Reading a nanobody interface with a Halomonas lipoprotein

The starting design is a nanobody (VHH) that lies across a loop of its target, a lipoprotein from Halomonas. Every structure and binding outcome here is computed, not measured.

Target: MKALAGITIISAALLAGCESGDIKTAKETVASELRDPESAQFRNIIKTKENEWGVVTVCGEVNGKNSYGGYVGFQRFVNSPPSNRVYMEKSWLTFDDLWDDNCSNS

Starting binder: QVQLQESGGGLVQAGGSLRLSCAASGSLDGVYLMGWYRQAPGKEREQVAGIDRDDETFYADSVKGRFTISRDNDTVYLQMNSLKPEDTAVYYCAAAKRLSPGSRRSTVYWGQGTQVTVSS

Predicted complex (target, then binder):
Amino acid sequence: MKALAGITIISAALLAGCESGDIKTAKETVASELRDPESAQFRNIIKTKENEWGVVTVCGEVNGKNSYGGYVGFQRFVNSPPSNRVYMEKSWLTFDDLWDDNCSNS
Amino acid sequence: QVQLQESGGGLVQAGGSLRLSCAASGSLDGVYLMGWYRQAPGKEREQVAGIDRDDETFYADSVKGRFTISRDNDTVYLQMNSLKPEDTAVYYCAAAKRLSPGSRRSTVYWGQGTQVTVSS
């Protein structure tokens, strides 16, 4: 039955294969910061490993409409669910440092 | 390559108002975000407000409803109302400029800072 226990551990591997609750939560949080949340388009989403406090960071790109109804192009974002703090490239002046510290190994 | 000159700081009583100005000059093509940071003694700098090329505005929670950022061409203003002693800080204008057309990377240029002191 040890082989079946190993197959049952596929559930942990399935978590890696499905969109995580953290990613879903982050997308909802990021979209809520847009002028038009329903216009949100996402790409290149990654999730970091948990830190020592159990906190993961979600990094990615979002596109949405501004106050004038026009799409402004994809911008990078950072959010650590379930925090409501969202950092967006076009609104955070030192975003490159934030991104390098939280999202990039290079 | 970008020069930023702040003005408008000073001493004001709590509940009062000040308006900061930041005139940008130099090579401004590629500047996509301008705004204000502040740093109180013994504290980390915090972004207070920002404005992009489409005049979309962004605020720290601590100043929402009291501060208003605006832009007129290459000059950015910060109207600060209902000032509190906690708003006492050096306020810095900043501009983010793309390294090159199409680059995702940017450089941040800083002004020299202007002191805002709010007395009780």

Numbering runs sequentially along each chain, not by an antibody scheme. The binder's Leu33 rests on the target loop from Lys90 to Leu93, flanked by Tyr37, Gln47 and Phe58. Its third binding loop, CDR3, reaches the target's Glu61, Glu89, Asp96 and Asp100 with arginines. Each trial mutates the running best, initially this design.

Problem: Should the L33V, D52N variant bind worse than the running best?

Solution: Yes, it is predicted to bind worse. In CDR1, Leu33 covers the target's Lys90, Ser91, Trp92 and Leu93, while Asp52 in CDR2 only grazes Lys90. The variant finds no reliable placement. Valine may be too short to span the loop, but either mutation could be responsible.

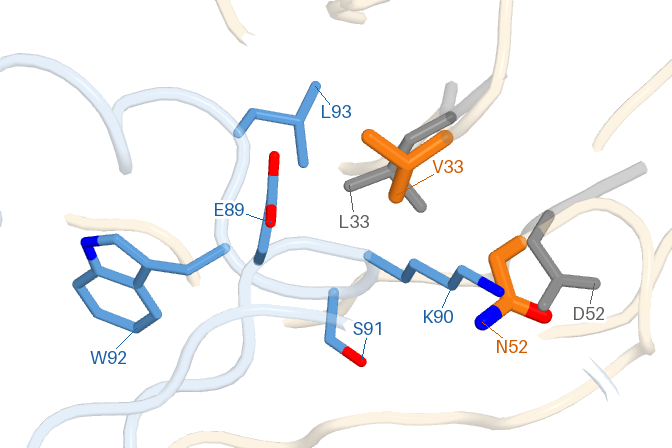
L33V and D52N beside target Glu89 to Leu93, with old side chains gray, new ones orange and target residues blue. Only one of the repeated predictions is pictured each time, with dashes for its possible hydrogen bonds; only those that persist from model to model count as bonds in the text.

Problem: Is binding diminished in the R53D, L99D variant?

Solution: No, predicted binding is enhanced, and both mutations are kept. Arg53 in CDR2 had no stable contact, whereas Asp53 forms a salt bridge with the target's Lys90. The binder's Asp52 now pairs with that lysine too, and Asp54 meets target Val72, although Trp110 leaves target Thr94. Position 99 in CDR3 makes no lasting contact either way, so charge matching at Lys90 is the likelier cause.

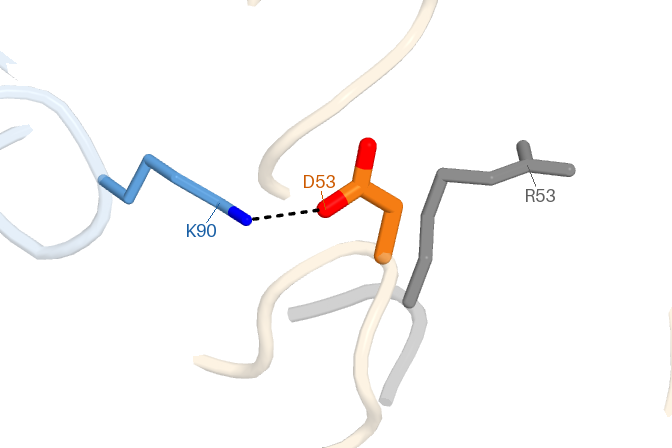
R53D beside target Lys90.

Problem: How do D52I and R105S change affinity?

Solution: They are predicted to lower it sharply, and the pose becomes uncertain. Isoleucine cannot replace Asp52's salt bridge to target Lys90, and serine cannot replace those from CDR3's Arg105 to the target's helical Asp96 and Asp100. Losing charge pairs at two sites plausibly explains the drop.

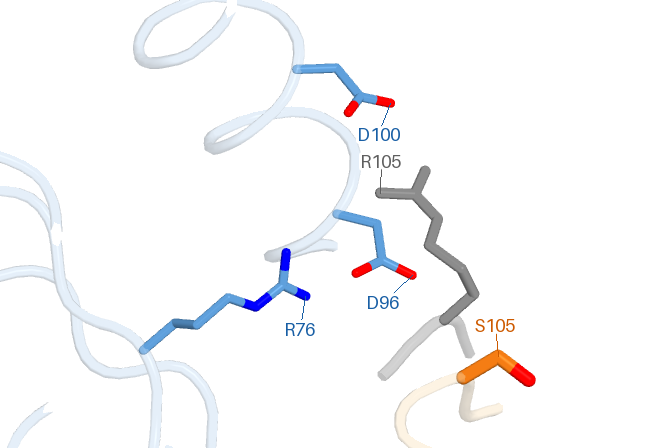
R105S with target Arg76, Asp96 and Asp100.

Problem: Which binds more tightly, the G35D, D52N variant or the running best?

Solution: The variant, by prediction, and it becomes the running best. In CDR1, Asp35 presses against target Leu93, which glycine only brushed. Asn52 trades the salt bridge with target Lys90 for a hydrogen bond to its backbone. The binder's Tyr32 gains contact with Lys90, and Val108 and Trp110 with Leu93, while Gln47 and Glu56 lose some contacts. D52N's presence here casts suspicion on L33V in the first trial, though the background differs.

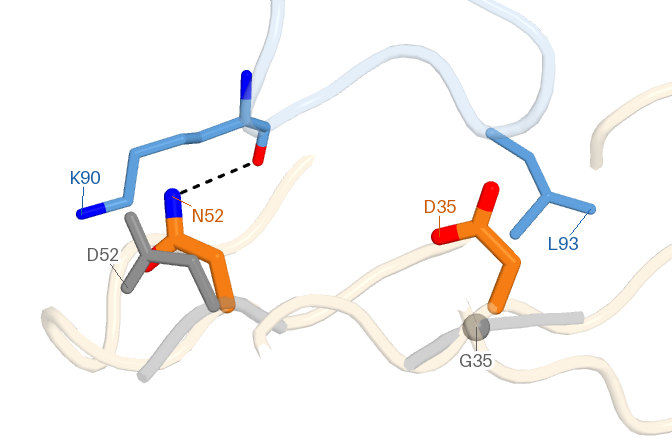
D52N and G35D with target Lys90 and Leu93.

Problem: Would L33T with D54R bind worse than the running best?

Solution: Yes, far worse in the prediction, with no dependable pose. Threonine offers the target loop less hydrophobic surface than Leu33. In CDR2, Asp54 had touched target Val72 and Arg35 and paired with Lys90, so arginine there may also be repelled.

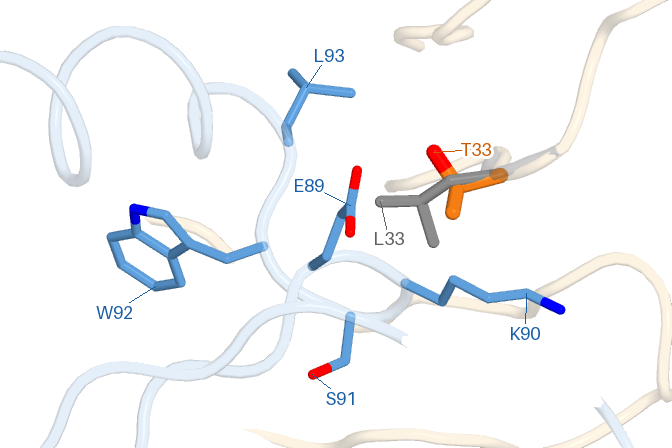
L33T laid onto the earlier pose, with target Glu89 to Leu93.

Problem: Do D53M and E56D diminish binding?

Solution: Yes, predicted binding is greatly diminished. Met53 loses the salt bridge to target Lys90, and the binder's Tyr32, Asn52 and Asp54 lose packing contacts. Asp56 in CDR2 keeps glutamate's salt bridge to target Arg35, though not its packing, which makes the lost charge at 53 the stronger suspect.

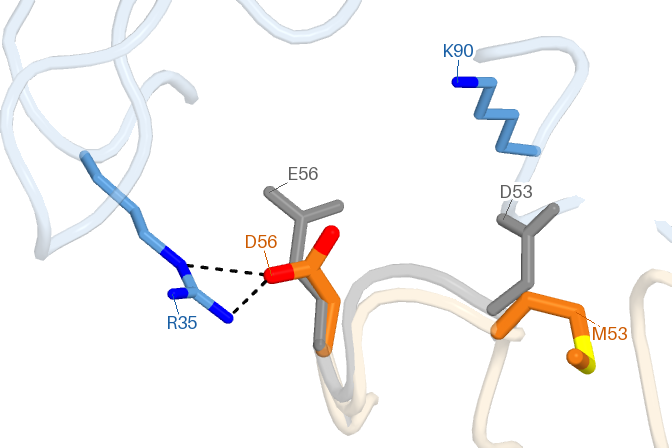
E56D and D53M with target Arg35 and Lys90.

Problem: What do D35G and D55G do to affinity?

Solution: They leave predicted affinity about the same, and the running best stands. Asp55 in CDR2 had only grazed target Arg35. With Gly35, packing on target Leu93 and Lys90 thins, but the binder's Gln47 regains a hydrogen bond to Leu93's backbone. Asp35 thus looks dispensable, hinting that Asn52 mattered more in their shared gain.

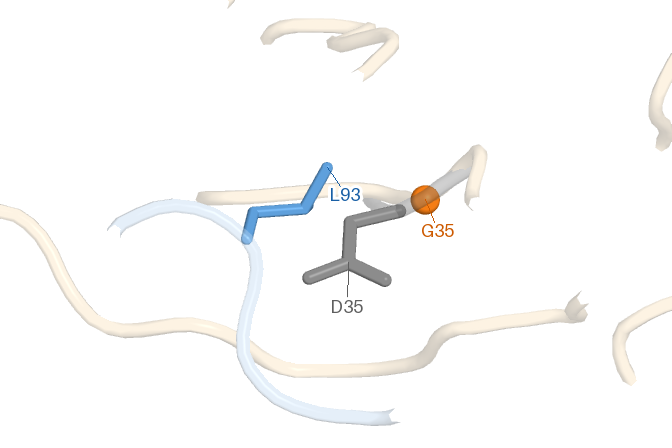
D35G beside target Leu93.

Problem: Compare the Y32H, D35M variant with the running best: which binds more tightly?

Solution: The running best, by a wide predicted margin. Tyr32 in CDR1 lay against target Lys90, whereas histidine only skims Glu89. Met35 still contacts target Leu93. The lost tyrosine contact may matter, but it also vanished harmlessly in the previous trial, so the contacts do not fully explain this drop.

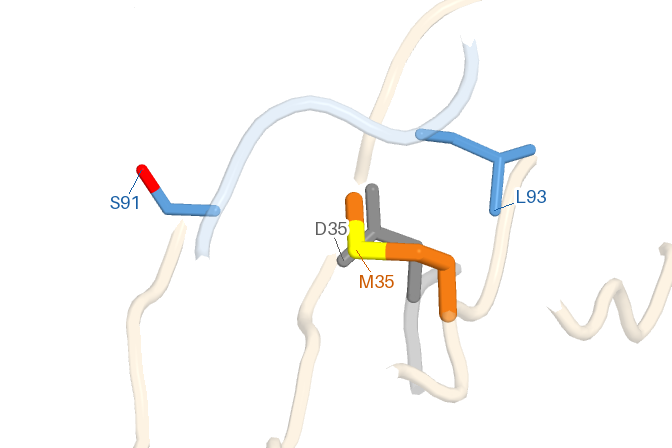
D35M with target Ser91 and Leu93.

Problem: Should the D54N, R104Q variant bind worse?

Solution: No, it is predicted to bind better, and both mutations carry forward. Arg104 in CDR3 paired with target Glu61 and Glu89 but sat near the like charges of Arg43 and Arg76. Neutral Gln104 hydrogen-bonds to Glu61, retains the backbone bond to Arg76 and packs against it. Asn54 keeps only the contact with target Val72. Relief from repulsion may outweigh the lost salt bridges, though neither mutation is tested alone.

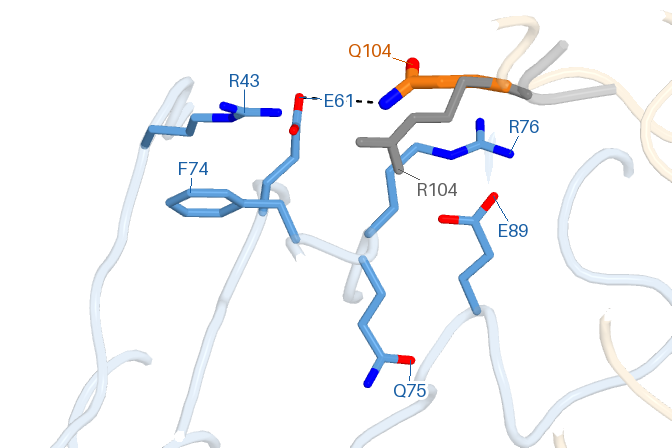
R104Q among target Arg43, Glu61, Arg76 and Glu89.

Problem: Is binding diminished by F58Q and S106N?

Solution: Yes, the prediction is weaker binding. Gln58 in CDR2 touches target Ser91 as phenylalanine did and adds a hydrogen bond to its backbone. Asn106 in CDR3 preserves the backbone bond to target Asp96, while the binder's Asp35 slips off Leu93. These small shifts explain little, though the new bond may not repay the loss of an aromatic ring.

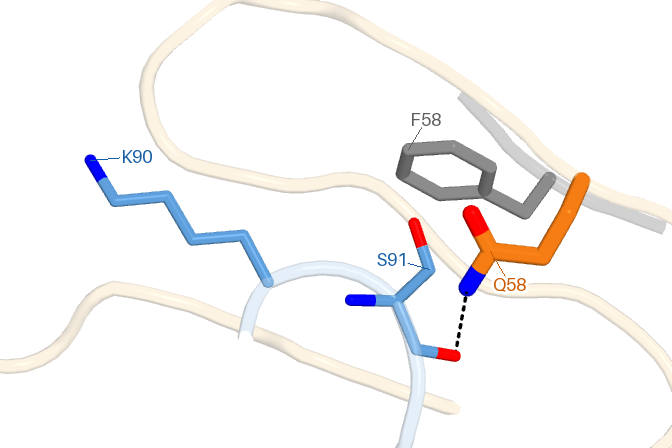
F58Q with target Lys90 and Ser91.

Problem: How do L33A and A95P change affinity?

Solution: Predicted affinity falls steeply, and no convincing pose emerges. Alanine removes most of Leu33's surface against the target loop. Ala95, at the base of CDR3, scarcely touched target Leu93, but proline there could distort the binder's backbone.

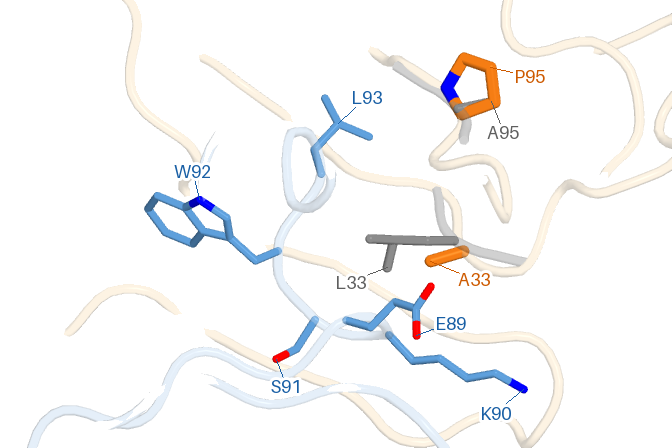
L33A and A95P laid onto the earlier pose, with target Glu89 to Leu93.

Problem: Does the L33I, N52T variant or the running best bind more tightly?

Solution: The running best is predicted to be much tighter, and the variant's placement is unreliable. Isoleucine matches leucine in size but branches nearer the backbone, so shape may count against the target loop. Threonine may also miss Asn52's hydrogen bond to the backbone of target Lys90.

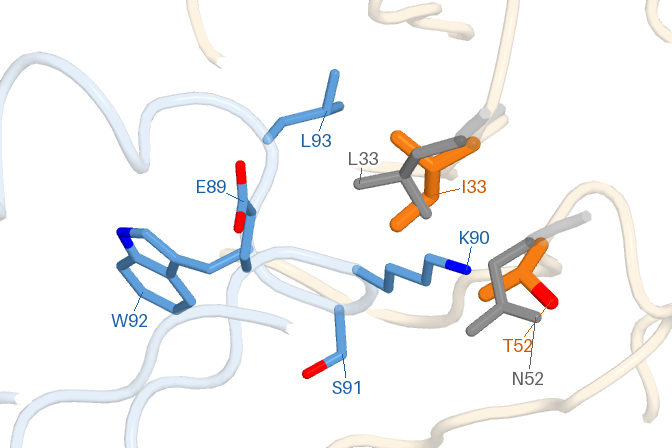
L33I and N52T with target Glu89 to Leu93.

Problem: Should N54T with S106W bind worse than the running best?

Solution: Yes, it is expected to bind far worse, and its pose is unresolved. Asn54 rested on target Val72, and Ser106 made a backbone hydrogen bond to target Asp96. Tryptophan may crowd that spot, though threonine's share is unknown.

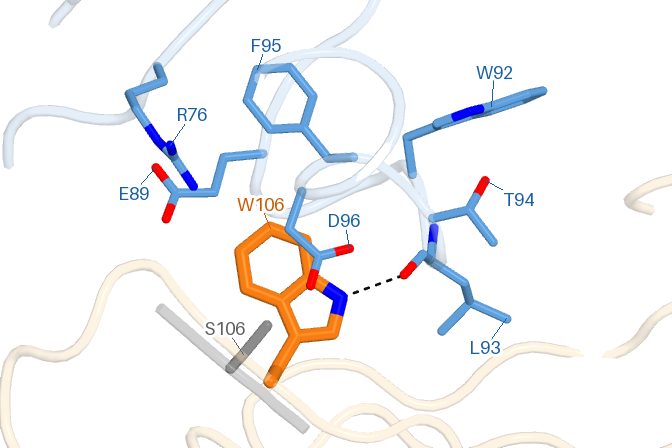
S106W with target Arg76, Glu89 and Trp92 to Asp96.

Problem: Is binding diminished in the D53S, Q104T variant?

Solution: Yes, heavily, according to the prediction. Ser53 only brushes target Lys90, forfeiting the salt bridge. Thr104 holds the backbone bond to target Arg76 but loses the packing there and the hydrogen bond to Glu61. Serine lacks the charge, and threonine probably lacks the reach.

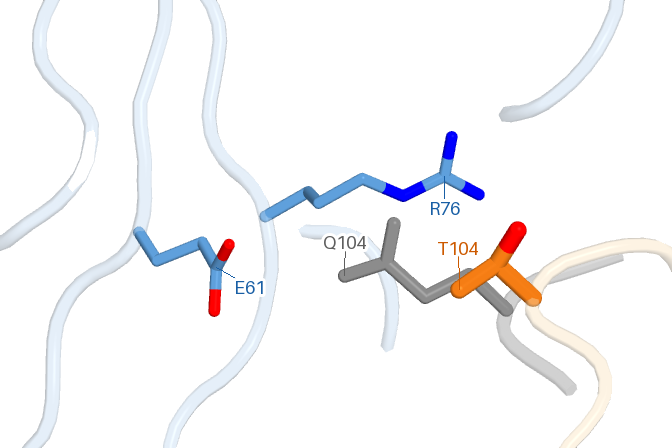
Q104T with target Glu61 and Arg76.

Problem: What happens to affinity with N54F and Q104Y?

Solution: It is predicted to drop sharply. Phe54 still touches target Val72, and Tyr104 keeps glutamine's contacts with target Glu61 and Arg76 while adding packing on Glu61. The contacts do not explain the loss, though bulky rings may suit these polar surroundings poorly.

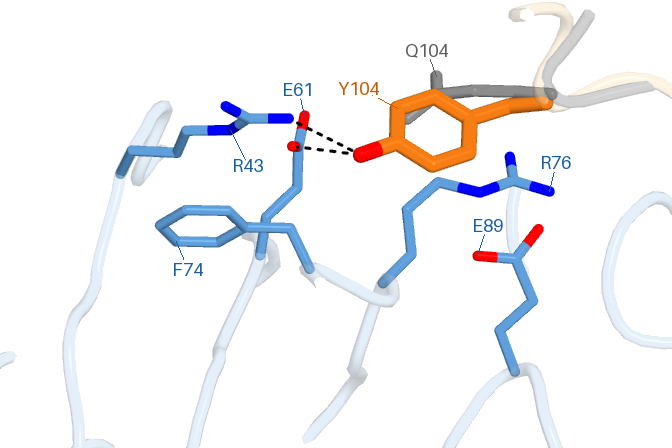
Q104Y among target Arg43, Glu61, Phe74, Arg76 and Glu89.

Problem: Which binds more tightly, the F58I, R105N variant or the running best?

Solution: The running best, by far, in a prediction that cannot place the variant with confidence. Isoleucine removes the flat ring lying on target Ser91. Asparagine, short and neutral, cannot reproduce Arg105's salt bridges to target Asp96 and Asp100.

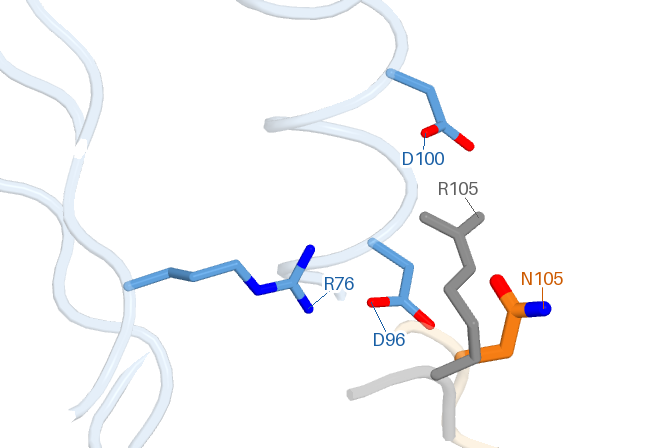
R105N laid onto the earlier pose, with target Arg76, Asp96 and Asp100.

Problem: Would the L33V, A96W variant bind worse?

Solution: Yes, much worse as modelled, with no settled pose. Valine again shortens the side chain covering the target loop. The binder's Ala96 in CDR3 only grazed target Leu93, yet that need not mean there is room for tryptophan.

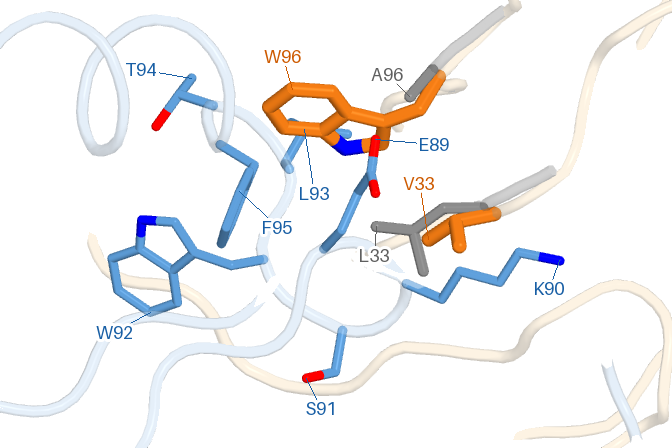
L33V and A96W laid onto the earlier pose, with target Glu89 to Phe95.

Problem: Do Y32F and D53Y diminish binding?

Solution: Yes, computed binding falls greatly, and the pose is in doubt. Both original residues touch target Lys90. Phe32 loses only a hydroxyl, while Tyr53 replaces a salt-bridging charge with bulk, probably the more disruptive change.

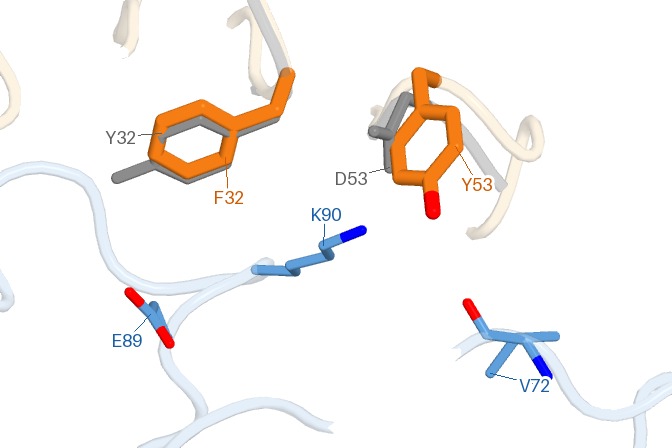
Y32F and D53Y laid onto the earlier pose, with target Val72, Glu89 and Lys90.

Problem: How do R98S and R105N change affinity?

Solution: They are predicted to lower it severely, leaving no trustworthy pose. In CDR3, Arg98 paired with target Glu89, and Arg105 with Asp96 and Asp100. Both lay near target Arg76, but here any relief from repulsion apparently fails to offset the lost salt bridges.

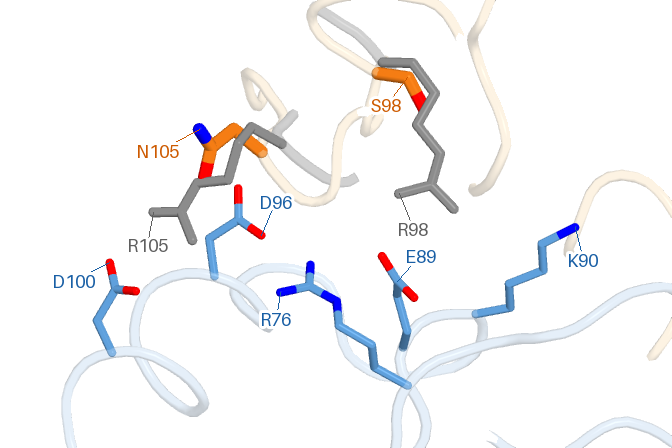
R105N and R98S laid onto the earlier pose, with target Arg76, Glu89, Lys90, Asp96 and Asp100.

The best design overall carries G35D, D52N, R53D, D54N, L99D and R104Q. It has a confidently modelled interface and is predicted to bind far better than the start.

Final binder: QVQLQESGGGLVQAGGSLRLSCAASGSLDGVYLMDWYRQAPGKEREQVAGINDNDETFYADSVKGRFTISRDNDTVYLQMNSLKPEDTAVYYCAAAKRDSPGSQRSTVYWGQGTQVTVSS

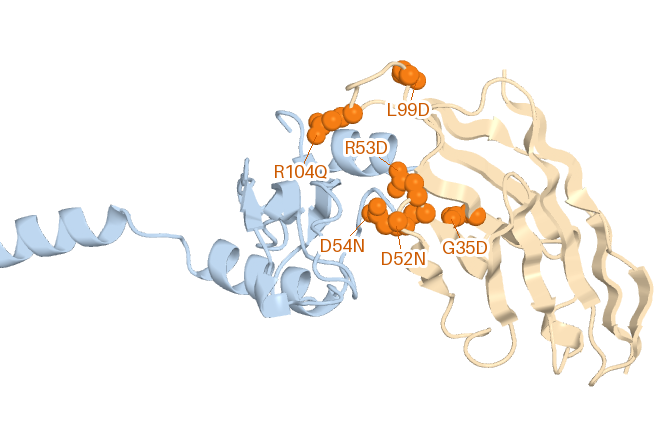
The final complex, target pale blue and binder pale orange, with side chains that differ from the start as orange spheres.

Because mutations came in pairs, each preference is an inference. The predictions favor a binder that covers the target's Lys90 to Leu93 loop with Leu33, supported by aromatic Tyr32 and Phe58. At target Lys90, they favor a negative charge from Asp53 and a backbone hydrogen bond from Asn52, with Asn54 on nearby Val72. In CDR3, they favor Arg105 against target Asp96 and Asp100, probably Arg98 against Glu89, a small Ser106, and neutral, polar Gln104 between target Glu61 and Arg76.

They disfavor smaller or beta-branched replacements for the binder's Leu33, loss of the charge at 53 or 105, and bulky rings at 54, 96, 104 or 106. Extra contacts alone do not ensure better predicted binding: this target appears to want close-fitting shapes and charges suited to all their neighbors.